Engineer: Which surface of the target does the binder cover?

Analyst: A largely helical, hydrophobic face of nucleoid-associated protein CMJ49_11360, from Planctomycetales. The minibinder lays its third helix across it, supported by the other two. All structures and outcomes here are computed, with binding predicted from a modelled interface rather than measured.

Engineer: The target sequence is MFDNIKSLGALMKNAGEIKQKAAELQEQLERQTVEGESGGGAVRVTMNGKGHVLRVQLDQPLLVGIAGDDKEIVEELIAAAVNGATARMHQLVAEEMQKVTGGLNIPGLTDALGSGQIESTT

The starting binder, our initial template, is MSERELRRRARAGRAILEEAIENLDDDDEELAEEVRRWIRHMSPQQLWIFSTLLVQVAERRAQQ

In silico complex, binder last:
Amino acid sequence: MFDNIKSLGALMKNAGEIKQKAAELQEQLERQTVEGESGGGAVRVTMNGKGHVLRVQLDQPLLVGIAGDDKEIVEELIAAAVNGATARMHQLVAEEMQKVTGGLNIPGLTDALGSGQIESTT
Amino acid sequence: MSERELRRRARAGRAILEEAIENLDDDDEELAEEVRRWIRHMSPQQLWIFSTLLVQVAERRAQQ
């Protein structure tokens, strides 16, 4: 929990300026992209820093080789590529936020806002 | 970072912002209502970014 709440409350008078800076960072993130891939690069997904999928690219040999019986495999590869891009997008955002907070080390708050661990895979 | 972790950080950011609003003077009720409205409509990513930037500025001012 943030121990200096009185200082934070007083800062709310600047909340509009801070909201504007947050909007600017999100505009920057929207212009940045990450890529996820699967099938050894046969499926590639491009996603921006706000999580929008911008492109899905399938290699032509994959399409020729899967007509008919292998449609489900292509669907699984696309999902894997999207999930990979999503993970990279979240990492991009975390890295940009680490830059913003890189000179600050607030005990307890770092755990709440930027240092919590991901449980999903480990 | 996972979507679950982003949502956790966003919930933490919301709690920090709500506590900061509670520390506003009675003269600032109009500001408090405006910030509450912002928070209500923000996505998890927006909440995390906004709250983190607010805390950053607060820490910079505390250190001079």
């Amino acid at each position: 929990m943030f121990d200096n709440i009185k200082s934070l409350g007083a800062l709310m008078k600047n909340a509009g300026e801070i909201k504007q800076k947050a909007a600017e960072l999100q505009e920057q993130l929207e212009r940045q992209t990450v890529e996820g891939e699967s099938g050894g690069g046969a499926v590639r997904v491009t996603m921006n820093g706000k999580g929008h999928v911008l492109r899905v690219q399938l290699d032509q040999p994959l399409l020729v080789g899967i007509a008919g019986d292998d449609k489900e495999i292509v669907e699984e590869l696309i999902a894997a590529a999207v999930n990979g891009a999503t993970a990279r997008m979240h990492q991009l955002v975390a890295e940009e936020m680490q830059k913003v907070t890189g000179g600050l080390n607030i005990p307890g708050l770092t755990d709440a806002l930027g240092s919590g661990q991901i449980e999903s895979t480990t | 970072m996972s979507e679950r972790e982003l949502r956790r950080r966003a919930r933490a950011g919301r709690a920090i912002l709500e506590e900061a609003i509670e520390n506003l003077d009675d003269d600032d009720e109009e500001l408090a209502e405006e910030v509450r409205r912002w928070i209500r409509h923000m996505s998890p990513q927006q909440l995390w970014i906004f709250s983190t930037l607010l805390v950053q500025v607060a820490e910079r001012r505390a250190q001079q």

What happens with E5M, L6V and Q46E? In helix 1, binder E5 has no steady contact and L6 grazes target H90; in helix 3, Q46 hydrogen-bonds to target Q26.

Analyst: The swaps are predicted to be neutral, so the template stays. M5 finds no steady partner, V6 rests on H90, and E46 hardly reaches Q26, suggesting that hydrogen bond is dispensable.

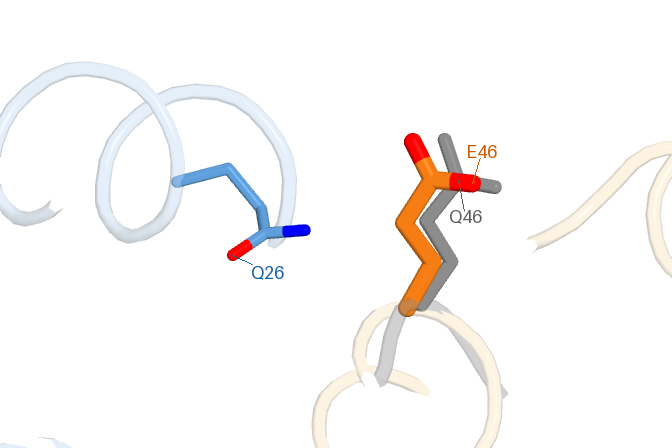
Q46E beside target Q26, with the old side chain gray, the new one orange and the target blue. In every panel, a dashed line is a polar contact in that particular model; the text follows the consensus of the predictions, so the two can differ.

Engineer: And W38Q with V55M? W38, in helix 2, covers target A15, G16 and K19; V55, in helix 3, meets L109 and L113.

Analyst: This variant ranks far lower, with no reliable pose. Glutamine may be a poor substitute for the broad ring, or methionine may crowd its site.

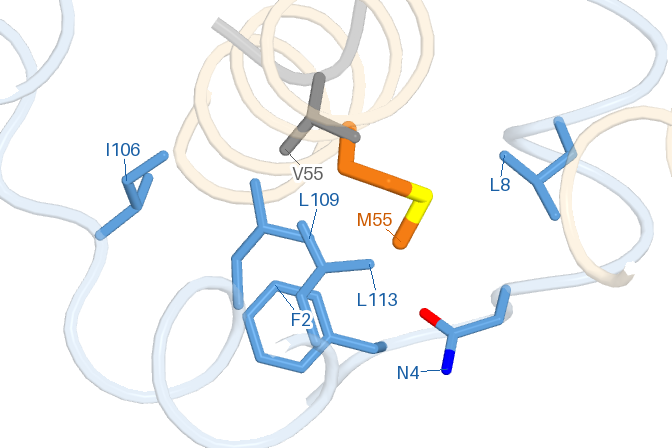
V55M with target F2, L8, L109 and L113.

Engineer: What about E3D, R8F and N23M in helix 1? E3 hydrogen-bonds to target H90, R8 to the D111 backbone, and N23 touches I5.

Analyst: Predicted binding is about the same. D3 and F8 only brush the target, while M23 meets I5 and K6. Those hydrogen bonds seem to matter little.

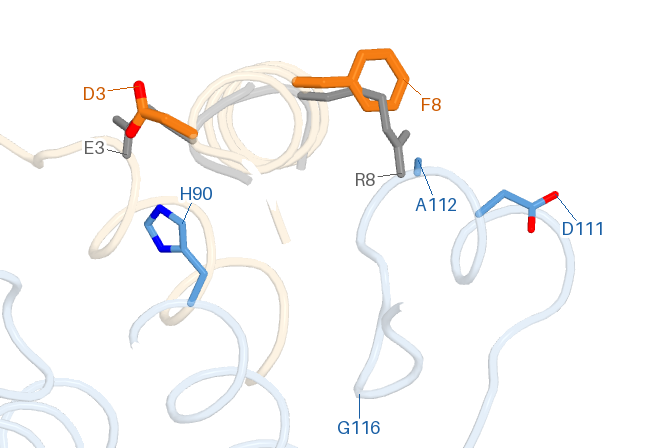
R8F and E3D with target H90, D111 and A112.

Engineer: In helix 3, L53 touches target K21 and A22, and L54 sits among L8, L11, M12 and I18. How do L53Y and L54M fare?

Analyst: The ranking holds level, and the template stays. Y53 adds I18, L25 and V100, and M54 adds A15, but contacts lost elsewhere may offset them.

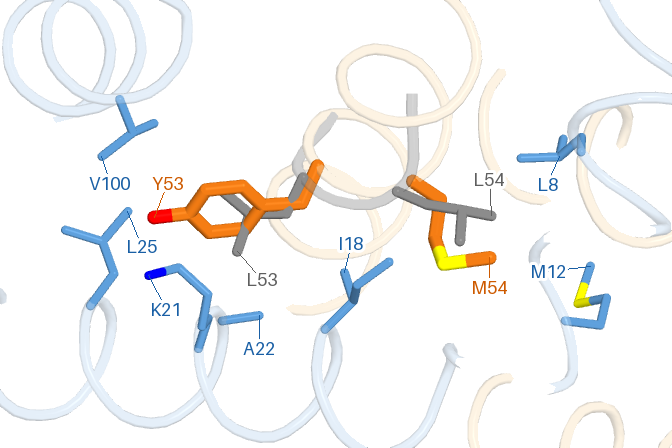
L54M and L53Y with target M12, I18, L25 and V100.

Engineer: Suppose L54M comes with V57L instead? V57 touches target L11 and I18.

Analyst: Predicted binding is stronger, and this becomes the template. M54 again reaches A15, while L57 spans I18 and T101. Longer hydrophobic side chains may fill the space better, though neither swap is isolated.

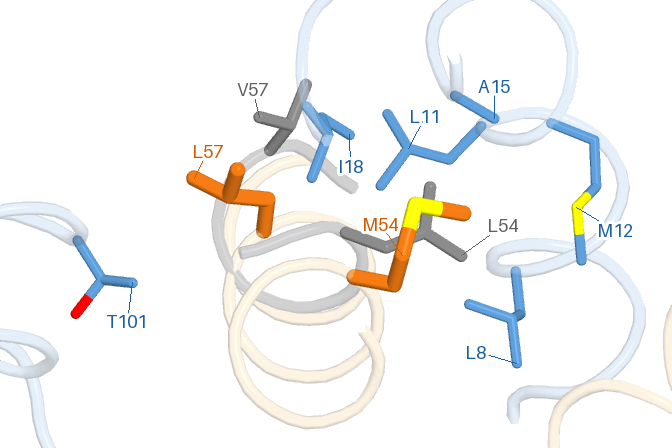
L54M and V57L with target L11, A15, I18 and T101.

Engineer: Then L6I, E19K and Q56L? Binder L6 touches target H90, E19 touches I5, and Q56 now hydrogen-bonds to T101.

Analyst: The modelled interface deteriorates. All keep their partners, but leucine cannot make that hydrogen bond. Its loss or the charge reversal at 19 could contribute.

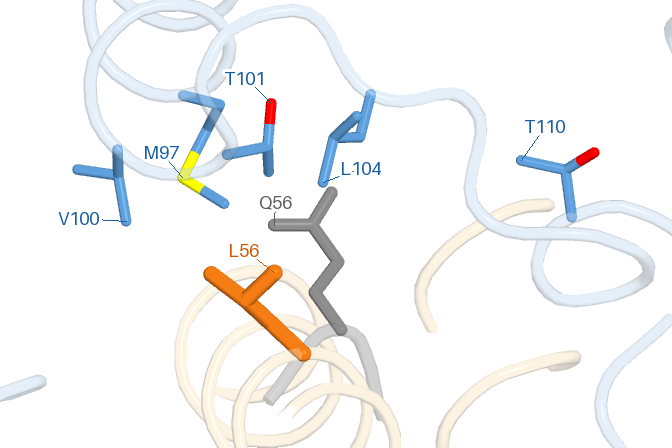
Q56L with target V100 and T101.

Engineer: How about L31D and M54A? L31, in helix 2, leans on target M12, and M54 fills the patch around it.

Analyst: By the model, this is less likely to bind. D31 skims M12 and K13, and A54 retains only I18. Uncovering the hydrophobic patch probably costs it.

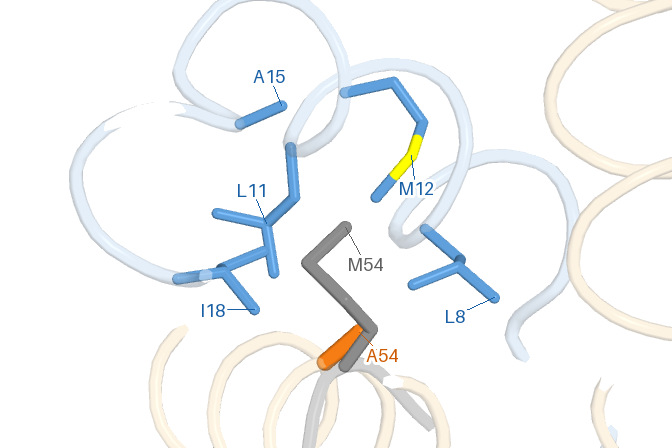
M54A with target L8, L11, M12, A15 and I18.

Engineer: And I49Q with M54I? I49, in helix 3, contacts target A22, Q26, V93 and M97; M54 occupies that same patch.

Analyst: Predicted binding is much weaker, and no pose is trustworthy. A polar amide may not suit the mostly greasy site at 49, and isoleucine's branching may fit badly at 54.

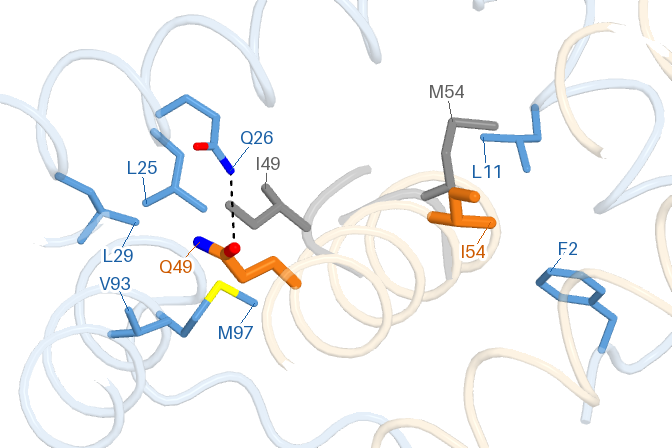
I49Q and M54I with target L11, Q26, V93 and M97.

Engineer: What of W38K and Q56Y, replacing the ring over target A15, G16 and K19 and the glutamine bonded to T101?

Analyst: They are predicted to be strongly deleterious. Y56 touches T101 and I106, while K38 keeps only K19, a like charge. Both variants lacking W38 fall sharply, which suggests the ring matters, though each carries another swap.

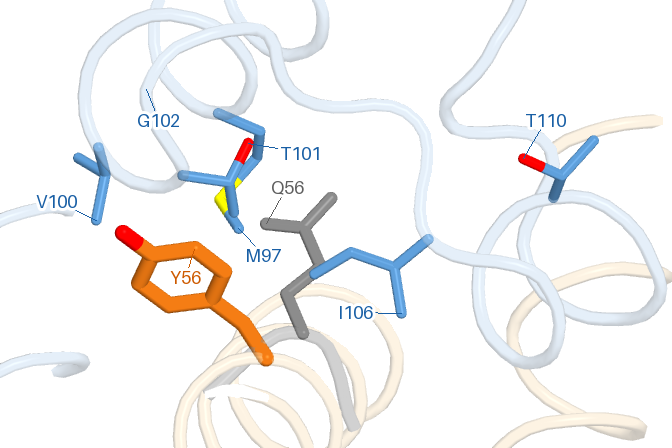
Q56Y with target T101 and I106.

Engineer: Take L53I, M54L and L57F. Binder L53 meets target I18, A22 and V100, M54 the M12 patch, and L57 meets I18 and T101.

Analyst: That ranks lower. I53 adds K21, L54 lacks L11 and A15, and F57 shifts toward the charged E17 and K21. Hydrophobicity alone seems insufficient; shape probably counts too.

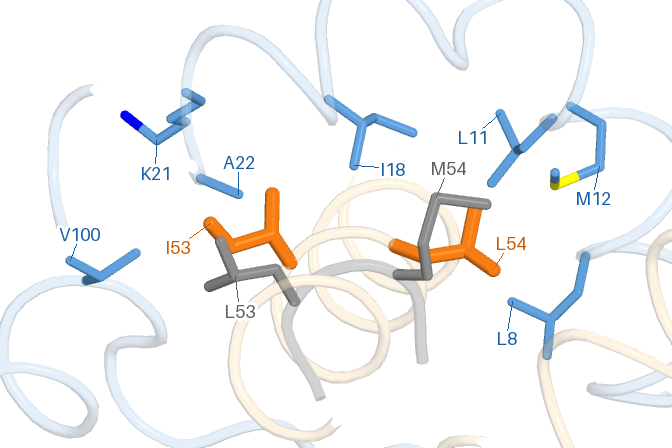
M54L and L53I with target L11, M12, I18 and K21.

Engineer: What about L6M and R60Y? L6 rests on target H90, and R60, late in helix 3, hydrogen-bonds to the T101 backbone.

Analyst: The modelled interface improves, and both enter the template. M6 keeps H90, Y60 lies against I118, and binder M1 gains a backbone hydrogen bond with target A87. Either the ring's packing or a better-seated N-terminus could explain it.

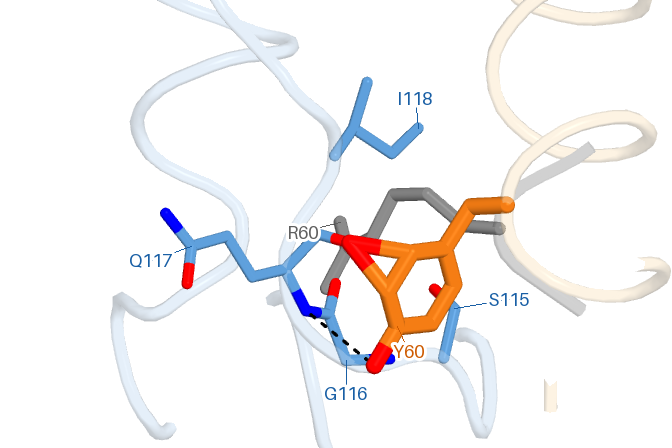
R60Y with target Q117 and I118, the old binder laid onto the new pose.

Engineer: And Q45I, Q46Y and Y60R? Q45 hydrogen-bonds to target Q26 and the G49 backbone, Q46 touches Q26, and Y60 touches I118.

Analyst: The ranking hardly moves, so none is kept. I45 finds M89, Y46 covers A22, A23 and Q26, and R60 bonds to the T101 and G116 backbones. Gains and losses may cancel, but tyrosine at 60 looks replaceable.

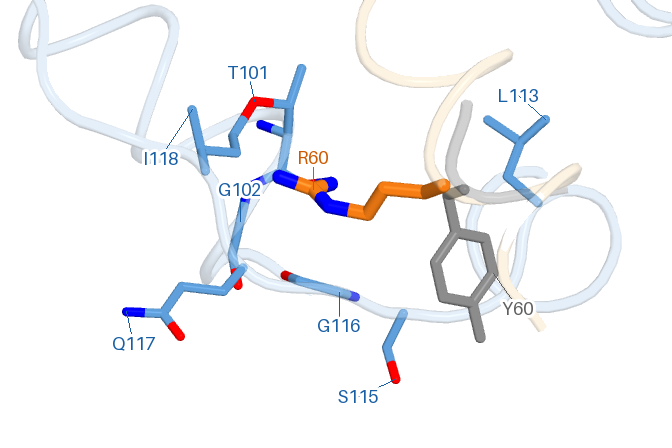
Y60R with target T101, G116 and I118.

Engineer: How do W48Y, I49Q and L57E do? W48 lies on target H90, V93, A94 and M97, I49 on A22, Q26, V93 and M97, and L57 on I18 and L113.

Analyst: The model finds binding far less likely and gives no dependable pose. Each swap makes a hydrophobic contact more polar, a plausible cause.

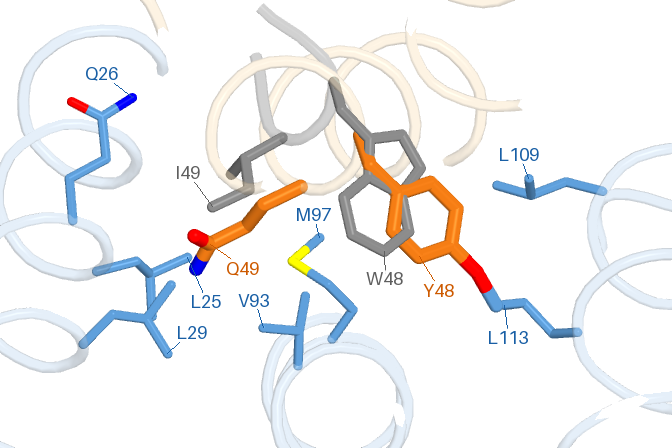
I49Q and W48Y with target L25, V93 and M97.

Engineer: Consider Q46F, L53Y and Q56A. Q46 touches target Q26, L53 meets I18, A22 and V100, and Q56 bonds to T101.

Analyst: This ranks higher and becomes the template. F46 covers K19, A22, A23 and Q26; Y53 spans K21, A22, M97, V100 and T101; A56 still touches T101. The rings may bury more surface, perhaps with alanine making room, since L53Y brought no gain in its earlier pairing. The Q56 hydrogen bond appears unnecessary.

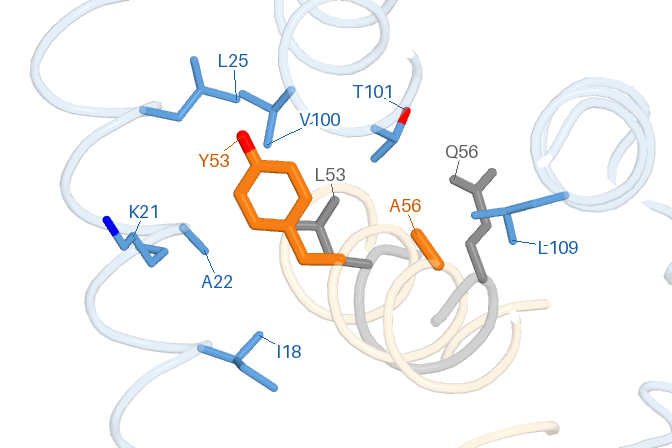
L53Y and Q56A with target K21, A22, V100 and T101.

Engineer: What if F46E removes that ring from target K19, A22, A23 and Q26, and L57V shortens the leucine now on L11 and I18?

Analyst: Predicted binding is essentially unchanged, and the template stands. E46 keeps only Q26, while V57 holds its partners and adds L109. Both positions seem tolerant, so neither F46 nor L57 clearly explains the earlier gains.

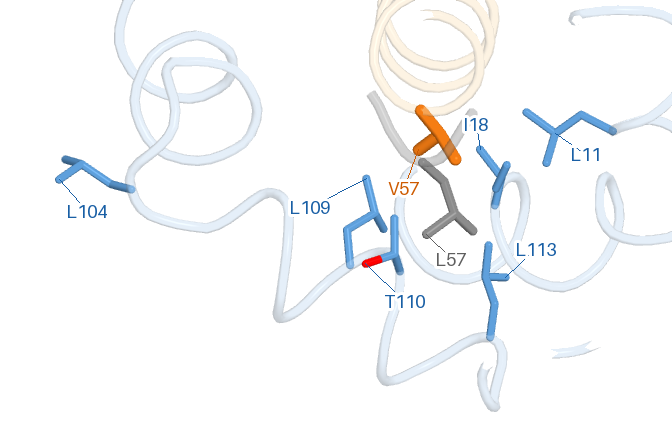
L57V with target L11, I18 and L109.

Engineer: And Y53N with Y60R? Y53 bridges target K21 and A22 to M97, V100 and T101, and Y60 now touches I106.

Analyst: Predicted binding is far weaker, without a credible pose. Arginine at 60 was tolerated before, so the likelier cause is a small, polar asparagine leaving the site at 53 unfilled.

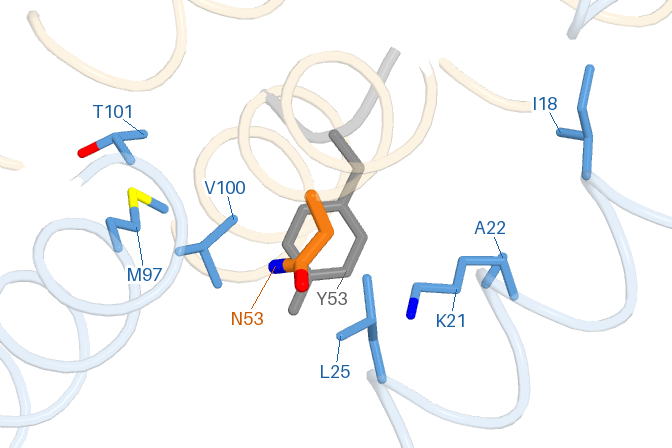
Y53N with target K21, A22, M97 and V100.

Engineer: What about L31F, W48Y and E59T? L31 contacts target M12 and K13, W48 covers V93, A94 and M97, and E59 touches F2.

Analyst: The modelled interface deteriorates sharply, leaving no convincing pose. Both variants with W48Y fare this way, hinting that the larger ring is needed, though neither isolates it.

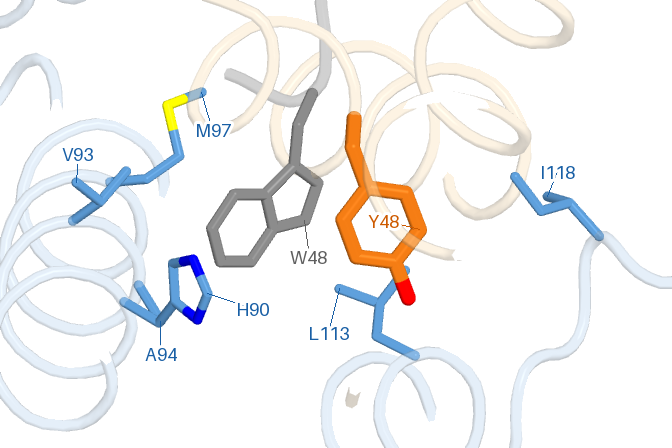
W48Y with target V93, A94 and M97.

Engineer: Which design comes out best?

Analyst: The template carrying L6M, Q46F, L53Y, L54M, Q56A, V57L and R60Y. It ranks far above the start, with a confidently predicted interface.

Its sequence is MSEREMRRRARAGRAILEEAIENLDDDDEELAEEVRRWIRHMSPQFLWIFSTYMVALAEYRAQQ

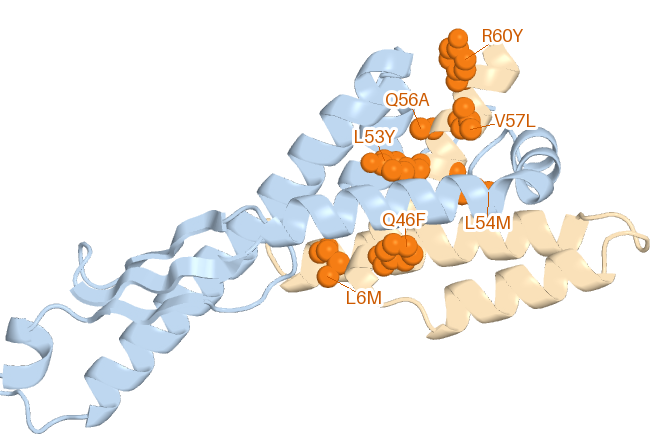
The final complex, target pale blue and binder pale orange, with changed side chains as orange spheres.

Engineer: So what does this target want from a binder?

Analyst: The predictions favor well-fitted hydrophobic packing, mainly from helix 3. Binder W48 and I49 cover target V93 and M97, a bulky residue such as Y53 bridges A22 and V100, and flexible M54 fills the patch from L8 to I18. From helix 2, W38 covers A15, G16 and K19, and L31 leans on M12. Position 57 accepts leucine or valine, 56 can be small, and 46 and 60 tolerate aromatic or charged side chains. The side-chain hydrogen bonds that were removed seem expendable.

The predictions disfavor polar replacements at 31, 38, 49 and 53, tyrosine at 48, and alanine or isoleucine at 54. Since swaps always come in groups, each of these preferences is an inference.